The target is the transcription elongation factor GreA from the Parcubacteria group.

Target sequence: MADYISLEGLEKLKEELENLKAVERKAIAQRLEAAKALGDLSENSEYQEAKEAQSLNEVKIAELEERLKHIVVIQKPVGTDIVQVGSTVVVESDGGEETYMIVGSEEADPVGGKISNESPTGKAFLGKKRGDSVEVKTPGGSRRYEIKEIR

Starting minibinder sequence: SDEAALRRYQYRRLTGYYLREFKKVYAQSKERLLKAPPERKAFVYNALEDYAYKQLKRMRSAYERAARDPKARAYLEEAERLAREFAELYDEHQ

This is the structural model for those sequences.
């Protein structure tokens, strides 16, 4: 499954990767050098903590680089016949009218109305049309929505 | 090999890191859910549901890359338990 992202979202991921590689990696290398300068590395807790930080930072870099290989940059879709990644949907639920934008997981922000195409709620909306009833099942129960508008 | 053992260790550590981050967000979301007025509780639940889906996906990937390490498995299972607990809490308070 492709990981969808906006151009802005891609820039944020690249910034995070650069921070890990240029800032964090360098800061950790400096911690290691400072700890080594104290001698007696076998019982040096600062050296051990810096080595742990280094290991975690390197795997974060590798993970982010792997994610970037699978990202597909998208634009807002033009069609409004069915819900797609990038669509904005207006729905009716027990709590009233709600508006969501369907986005890739890297850009999800439910407080801001952006839900992931991979979450239970986002998946349930994909492929639906205006007037459709949608039931979203969660471990705690279910919620019902009606698609009122697709933008 | 030594390379495989290092990779297993690194991804076990990453799985643990994701659990620690998840616990922080979970604690904040629980407090917000209990305090939120009725019309806002769905927003609080949806925020954690979407976050949890993303974090669990990352944790499952890290767990597999850790060669299904038992400790990484335990980290993943704890995050899954917290997600279920939050859903139950939401049902009790809607």
């Amino acid at each position: 499954m492709a990981d969808y992202i906006s151009l802005e979202g891609l820039e944020k991921l690249k910034e995070e990767l650069e921070n890990l590689k240029a800032v964090e990696r360098k800061a950790i290398a400096q911690r290691l050098e400072a700890a080594k300068a104290l001698g007696d590395l076998s019982e040096n807790s600062e050296y051990q903590e810096a080595k742990e930080a280094q290991s975690l930072n390197e795997v974060k870099i590798a993970e982010l680089e792997e994610r970037l290989k699978h990202i597909v940059v998208i634009q807002k879709p033009v069609g409004t016949d069915i819900v797609q990644v990038g669509s904005t949907v207006v729905v009716e639920s027990d709590g009233g009218e709600e508006t969501y934008m369907i986005v890739g997981s890297e850009e999800a922000d439910p407080v801001g109305g952006k839900i992931s195409n991979e979450s239970p709620t986002g998946k349930a909306f994909l492929g639906k049309k205006r007037g459709d009833s949608v039931e979203v099942k969660t471990p705690g129960g279910s919620r019902r929505y009606e698609i009122k508008e697709i933008r | 090999s030594d390379e495989a053992a290092l990779r297993r260790y690194q991804y076990r550590r990453l799985t643990g890191y994701y659990l620690r981050e998840f616990k922080k967000v979970y604690a904040q979301s629980k407090e917000r859910l209990l305090k939120a007025p009725p019309e806002r509780k769905a927003f609080v639940y949806n925020a954690l549901e979407d976050y949890a889906y993303k974090q669990l996906k990352r944790m499952r990937s890290a767990y597999e890359r850790a060669a299904r390490d038992p400790k990484a498995r335990a980290y993943l299972e704890e995050a899954e338990r917290l997600a279920r607990e939050f859903a139950e809490l939401y049902d009790e308070h809607q």

Every structure and every effect on binding described here is computed rather than measured.

The first mutant changes Tyr11 to Arg in the binder's first helix. Against the parent sequence, meaning the best design so far, it likely loses on binding. Tyr11 rests against the target's Val59, whereas the Arg mutant cannot be placed reliably on the target. A charged, flexible side chain may be a poor neighbor for that nonpolar residue. Tyr11 stays.

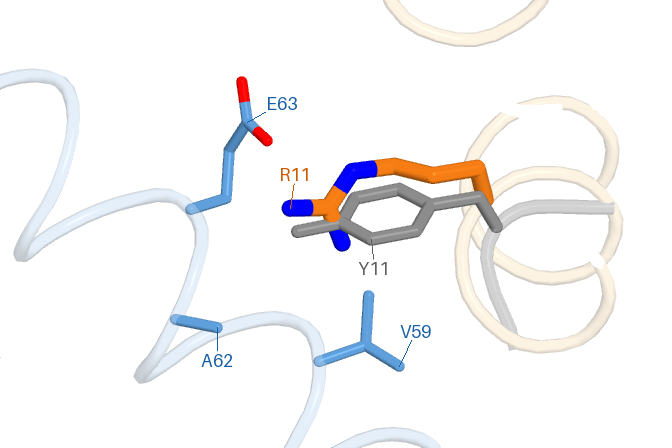
Tyr11 to Arg, with the old side chain in gray, the new one in orange and the target's Val59, Ala62 and Glu63 in blue. Here and below, any dashes link polar atoms that lie close in one sampled model; only those that persist from model to model count as bonds in the text.

For Asp50 to Val together with Lys57 to Asp, both in the binder's second helix, the model expects binding to fall. Asp50 hydrogen bonds to the backbone of the target's Ser116 and touches Ser119, while Lys57 has no steady partner. The mutant's predicted complex is uncertain. Val cannot make that hydrogen bond, but the charge reversal at position 57 could also be responsible. Neither edit is kept.

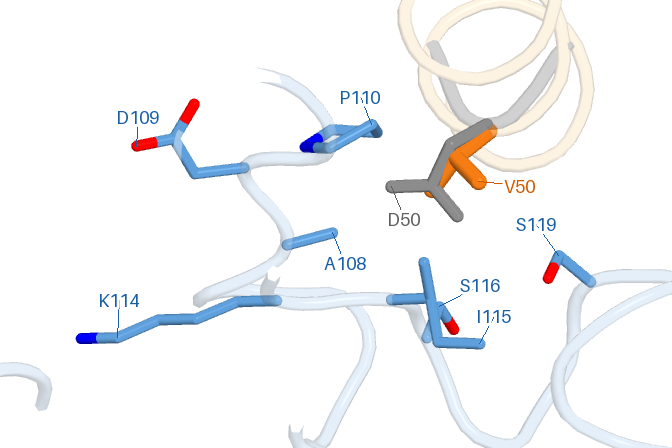
Asp50 to Val, overlaid on the parent's pose, near the target's Ile115, Ser116 and Ser119.

Following Arg58 to Lys in the second helix, the target is predicted to be bound worse than by the parent sequence. Arg58 forms a salt bridge with the target's Glu106, despite lying near the like-charged Arg67. Lys keeps the charge, yet no dependable binding mode emerges, so the longer reach and broader hydrogen-bonding head of Arg may matter. Arg58 is retained.

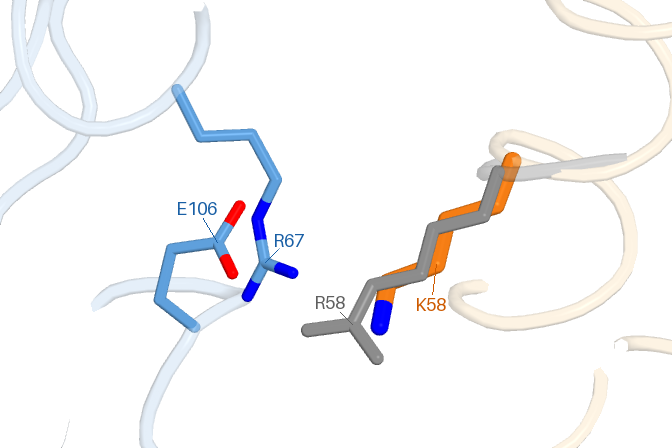
Arg58 to Lys beside the target's Arg67 and Glu106.

With the parent sequence as the baseline, Gln10 to Val in the first helix lowers predicted affinity. Gln10 lies against the target's Val59, and the mutant's position on the target is unresolved. Val might seem a natural match for another Val, but it is shorter than Gln and less favorable in a helix, and either could explain the loss. The edit is dropped.

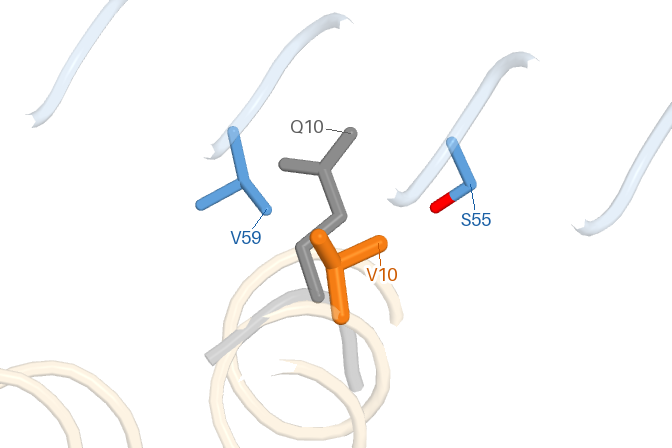
Gln10 to Val, overlaid on the parent's pose, with the target's Ser55 and Val59.

As for Tyr11 to Ile combined with Asp50 to Tyr, the binder ends up binding worse in the prediction. The edits replace a ring that meets the target's Val59 and a carboxylate that bonds to its Ser116 backbone. Tyr may be too bulky at position 50, but with paired edits and no trustworthy complex, the cause remains open. The parent sequence is unchanged.

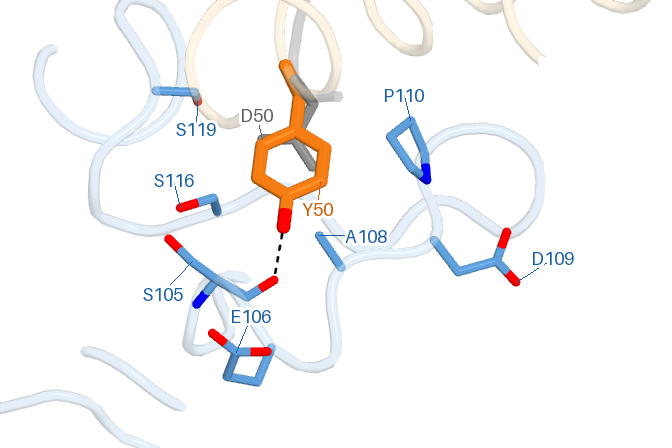
Asp50 to Tyr among the target's Ala108, Pro110, Ser116 and Ser119.

Against the target, the Ala47 to Glu mutant is expected to perform worse than the parent sequence. Ala47, in the second helix, sits against Pro110 in a target loop, and with Glu the model finds no convincing fit. Placing a charge against the nonpolar proline ring is plausibly costly. Ala47 stays.

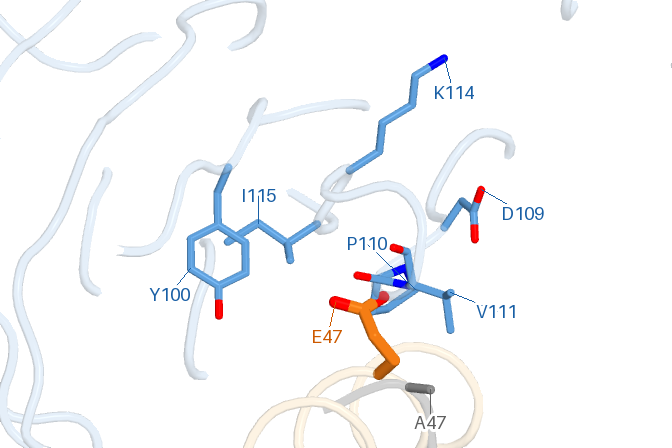
Ala47 to Glu, overlaid on the parent's pose, near the target's Asp109, Pro110 and Ile115.

Against the parent sequence, Asp91 to Val in the third helix likely wins on binding, by a wide margin. Asp91 only grazes the target's Gly140, whereas Val settles against Pro139, suggesting that this loop prefers a nonpolar partner. The binder's second helix also gains contacts: Phe43 meets the target's Glu98, Asn46 hydrogen bonds to its Tyr145, and Asp50 reaches its Ile115. The binder's Tyr9 loses a hydrogen bond to the target's Glu52. Val91 is carried forward.

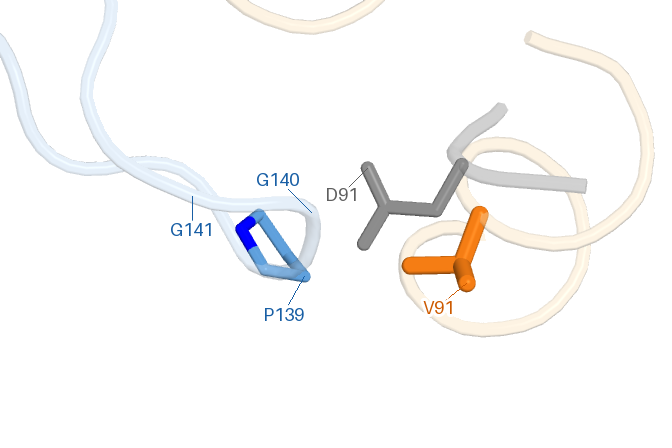
Asp91 to Val beside the target's Pro139, Gly140 and Gly141.

For Arg40 to Ser with Tyr45 to Met, both in the second helix, the model expects binding to fall sharply. In the parent sequence, Arg40 forms a salt bridge with the target's Glu98, and Tyr45 leans on its Pro139. The mutant has no well-defined placement. Losing the charge pair, the ring against proline, or both could account for this. Both edits are discarded.

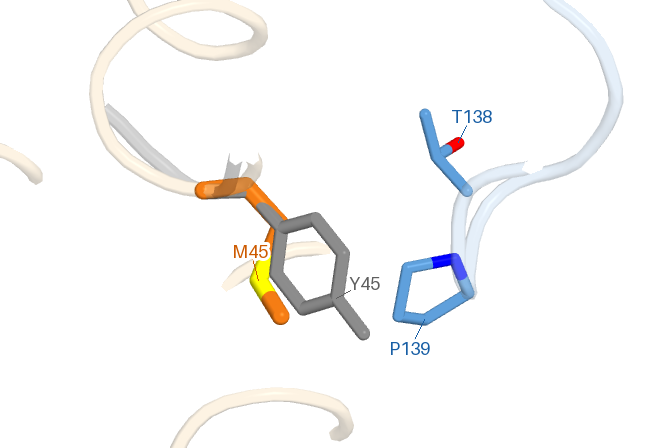
Tyr45 to Met next to the target's Thr138 and Pro139.

Following Glu39 to Gly and Asp50 to Ser in the second helix, the target is predicted to be bound far better than by the parent sequence. Glu39 contacts the target's Gly95, which Gly39 only brushes. Ser50 keeps the contact with the target's Ile115 and the hydrogen bond to its Ser116 backbone, but lets go of Ser119. The binder's Val25, Asn46 and Glu49 gain packing against the target's Pro110, Tyr100 and Pro120, respectively. Smaller, uncharged residues may let the helix seat more closely, though neither edit can be credited alone. Both join the parent sequence.

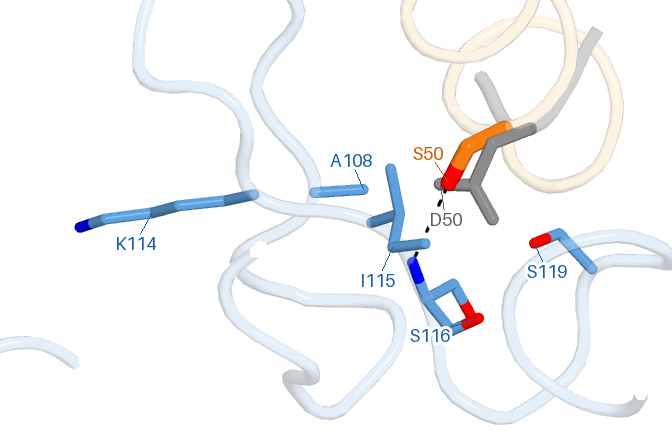
Asp50 to Ser with the target's Ile115, Ser116 and Ser119.

With the parent sequence as the baseline, Arg13 to Leu in the first helix raises predicted affinity. Arg13 forms a salt bridge with the target's Glu52. Leu gives that up but still touches Glu52 and adds Ser55 and Leu56 on the same target helix, so broader packing seems worth more here than the charge pair. Elsewhere, the binder's Phe43 picks up the target's Gly113, and Arg40 loses a hydrogen bond to the target's Glu97 backbone. Leu13 is kept.

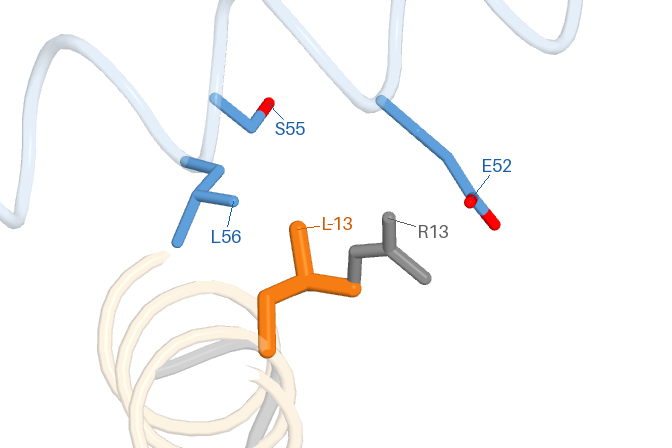
Arg13 to Leu facing the target's Glu52, Ser55 and Leu56.

As for Ser50 to His, the binder ends up with much weaker modelled binding. His still touches the target's Ile115, but the hydrogen bond to the Ser116 backbone disappears, as does the packing of the binder's Asn46 against the target's Tyr100. This single edit suggests that position 50 needs a small hydrogen-bonding side chain, which also fits the losses in the mutants carrying Val or Tyr there. Ser50 stays.

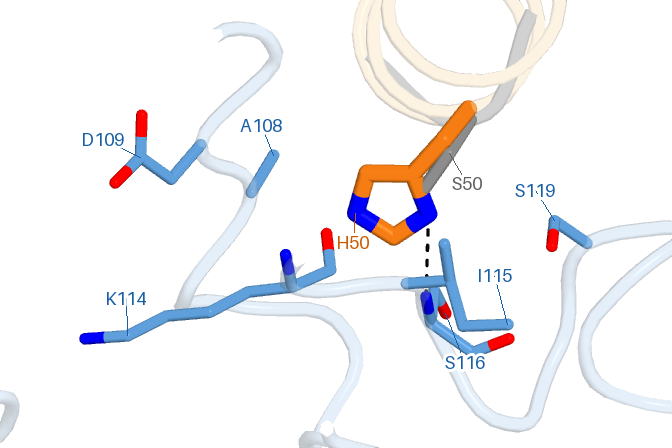
Ser50 to His near the target's Ala108, Ile115, Ser116 and Ser119.

Against the target, the Asn46 to His mutant is expected to perform on par with the parent sequence. Asn46, in the second helix, hydrogen bonds to the target's Tyr100 and Tyr145. His keeps the Tyr145 bond, trades the Tyr100 bond for one to the target's Thr121, and also touches its Val136. The exchange appears to be roughly even, and Asn46 remains.

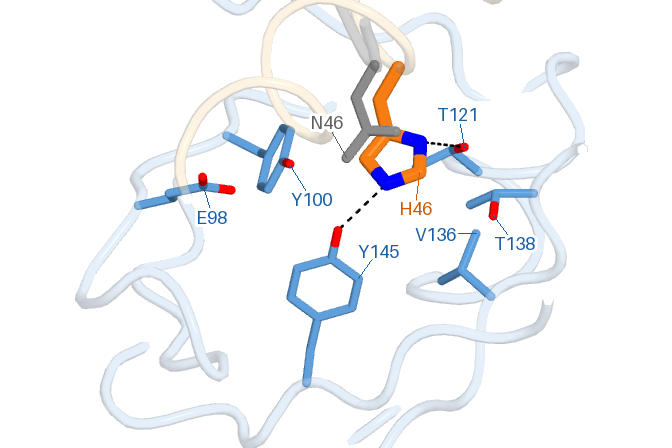
Asn46 to His among the target's Tyr100, Thr121, Val136 and Tyr145.

Against the parent sequence, Tyr45 to Trp with Leu48 to Val likely ties on binding. Both lie in the second helix. Trp covers the target's Pro139 as Tyr does, and position 48 hardly reaches the target's Pro110 with either side chain. Either aromatic ring seems adequate against Pro139. Neither edit is carried forward.

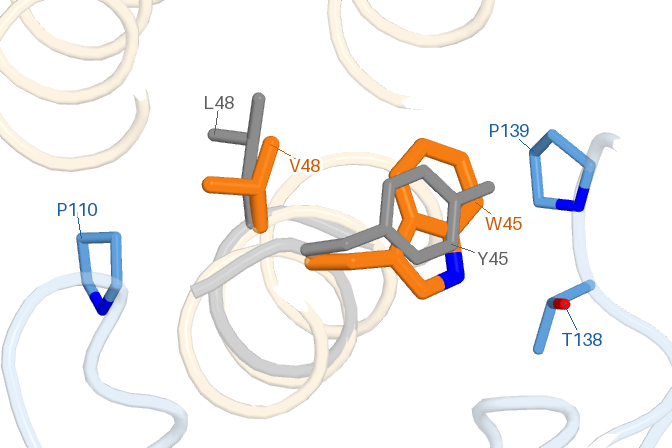
Tyr45 to Trp and Leu48 to Val with the target's Pro110, Thr138 and Pro139.

For Ala47 to Phe, the model expects binding to hold. Phe keeps the contact with the target's Pro110 and spreads onto its Tyr100, Gly113, Lys114 and Ile115. However, the binder's Phe43 and Asn46 lose packing against the target's Gly113 and Tyr100, and its Glu49 loses a hydrogen bond to the target's Thr121. The ring may simply gain at its neighbors' expense. Ala47 is retained.

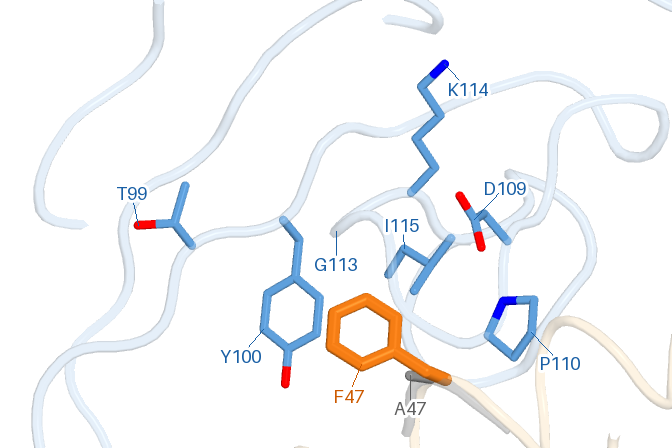
Ala47 to Phe among the target's Tyr100, Pro110, Gly113, Lys114 and Ile115.

Following Tyr11 to Asn, the target is predicted to be bound about as well as by the parent sequence. Tyr11 now touches the target's Val59 and hydrogen bonds to its Glu63, while Asn only skims Val59. The binder's Tyr18 takes up packing and hydrogen bonding with Glu63, which may compensate. The ring at position 11 thus looks dispensable in this background, but the edit is not adopted.

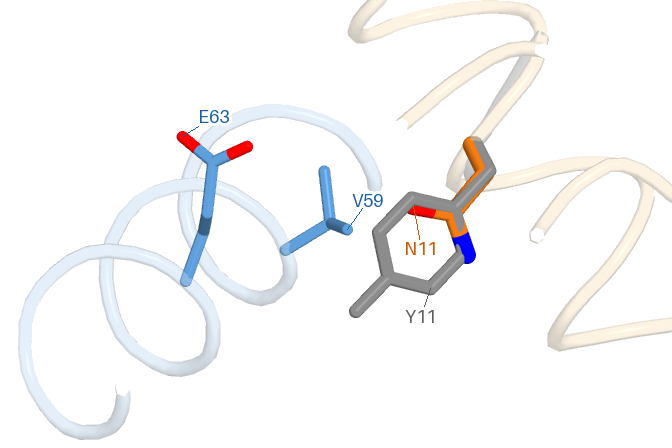
Tyr11 to Asn beside the target's Val59 and Glu63.

With the parent sequence as the baseline, Arg32 to Thr in the first helix keeps predicted affinity about level. Arg32 makes only glancing contact with the target's Pro110 and Val111, and Thr has no consistent partner, so the position probably contributes little. Arg32 stays.

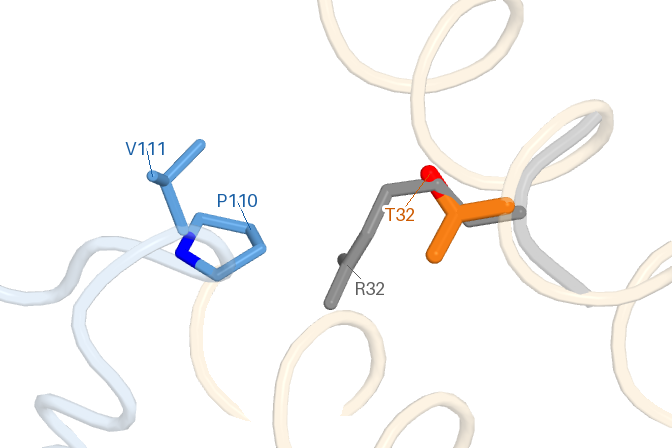
Arg32 to Thr with the target's Pro110 and Val111.

The best design overall carries Arg13 to Leu, Glu39 to Gly, Asp50 to Ser and Asp91 to Val. Its complex is modelled with confidence, and it is predicted to bind far better than the starting design.

Final sequence: SDEAALRRYQYRLLTGYYLREFKKVYAQSKERLLKAPPGRKAFVYNALESYAYKQLKRMRSAYERAARDPKARAYLEEAERLAREFAELYVEHQ

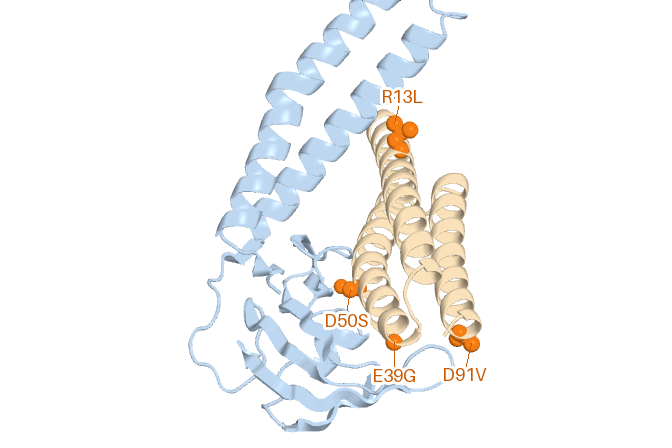
The whole final complex, with the target in pale blue, the binder in pale orange and the side chains that differ from the start as orange spheres.

Against this target, the predictions favor nonpolar packing in two areas. The target's Pro139 suits Val at binder position 91, with an aromatic ring at 45 alongside. The target helix bearing Leu56 and Val59 suits Leu over Arg at binder position 13, supported by Gln10, Leu14 and Tyr17.

Along the binder's second helix, they favor a small polar residue at 50 that bonds to the target's Ser116 backbone, with Ser faring best in the company of Gly39. They also favor Asn or His at 46 to bond with the target's Tyr145, a nonpolar residue at 47 against its Pro110, and Arg at 58 to pair with its Glu106. They argue against bulky or nonpolar side chains at 50, Glu at 47, Arg at 11, Val at 10, Lys at 58, and giving up the binder's Arg40 and Tyr45 together. Enlarging the side chain at 46 or 47 reaches more of the target without any predicted gain.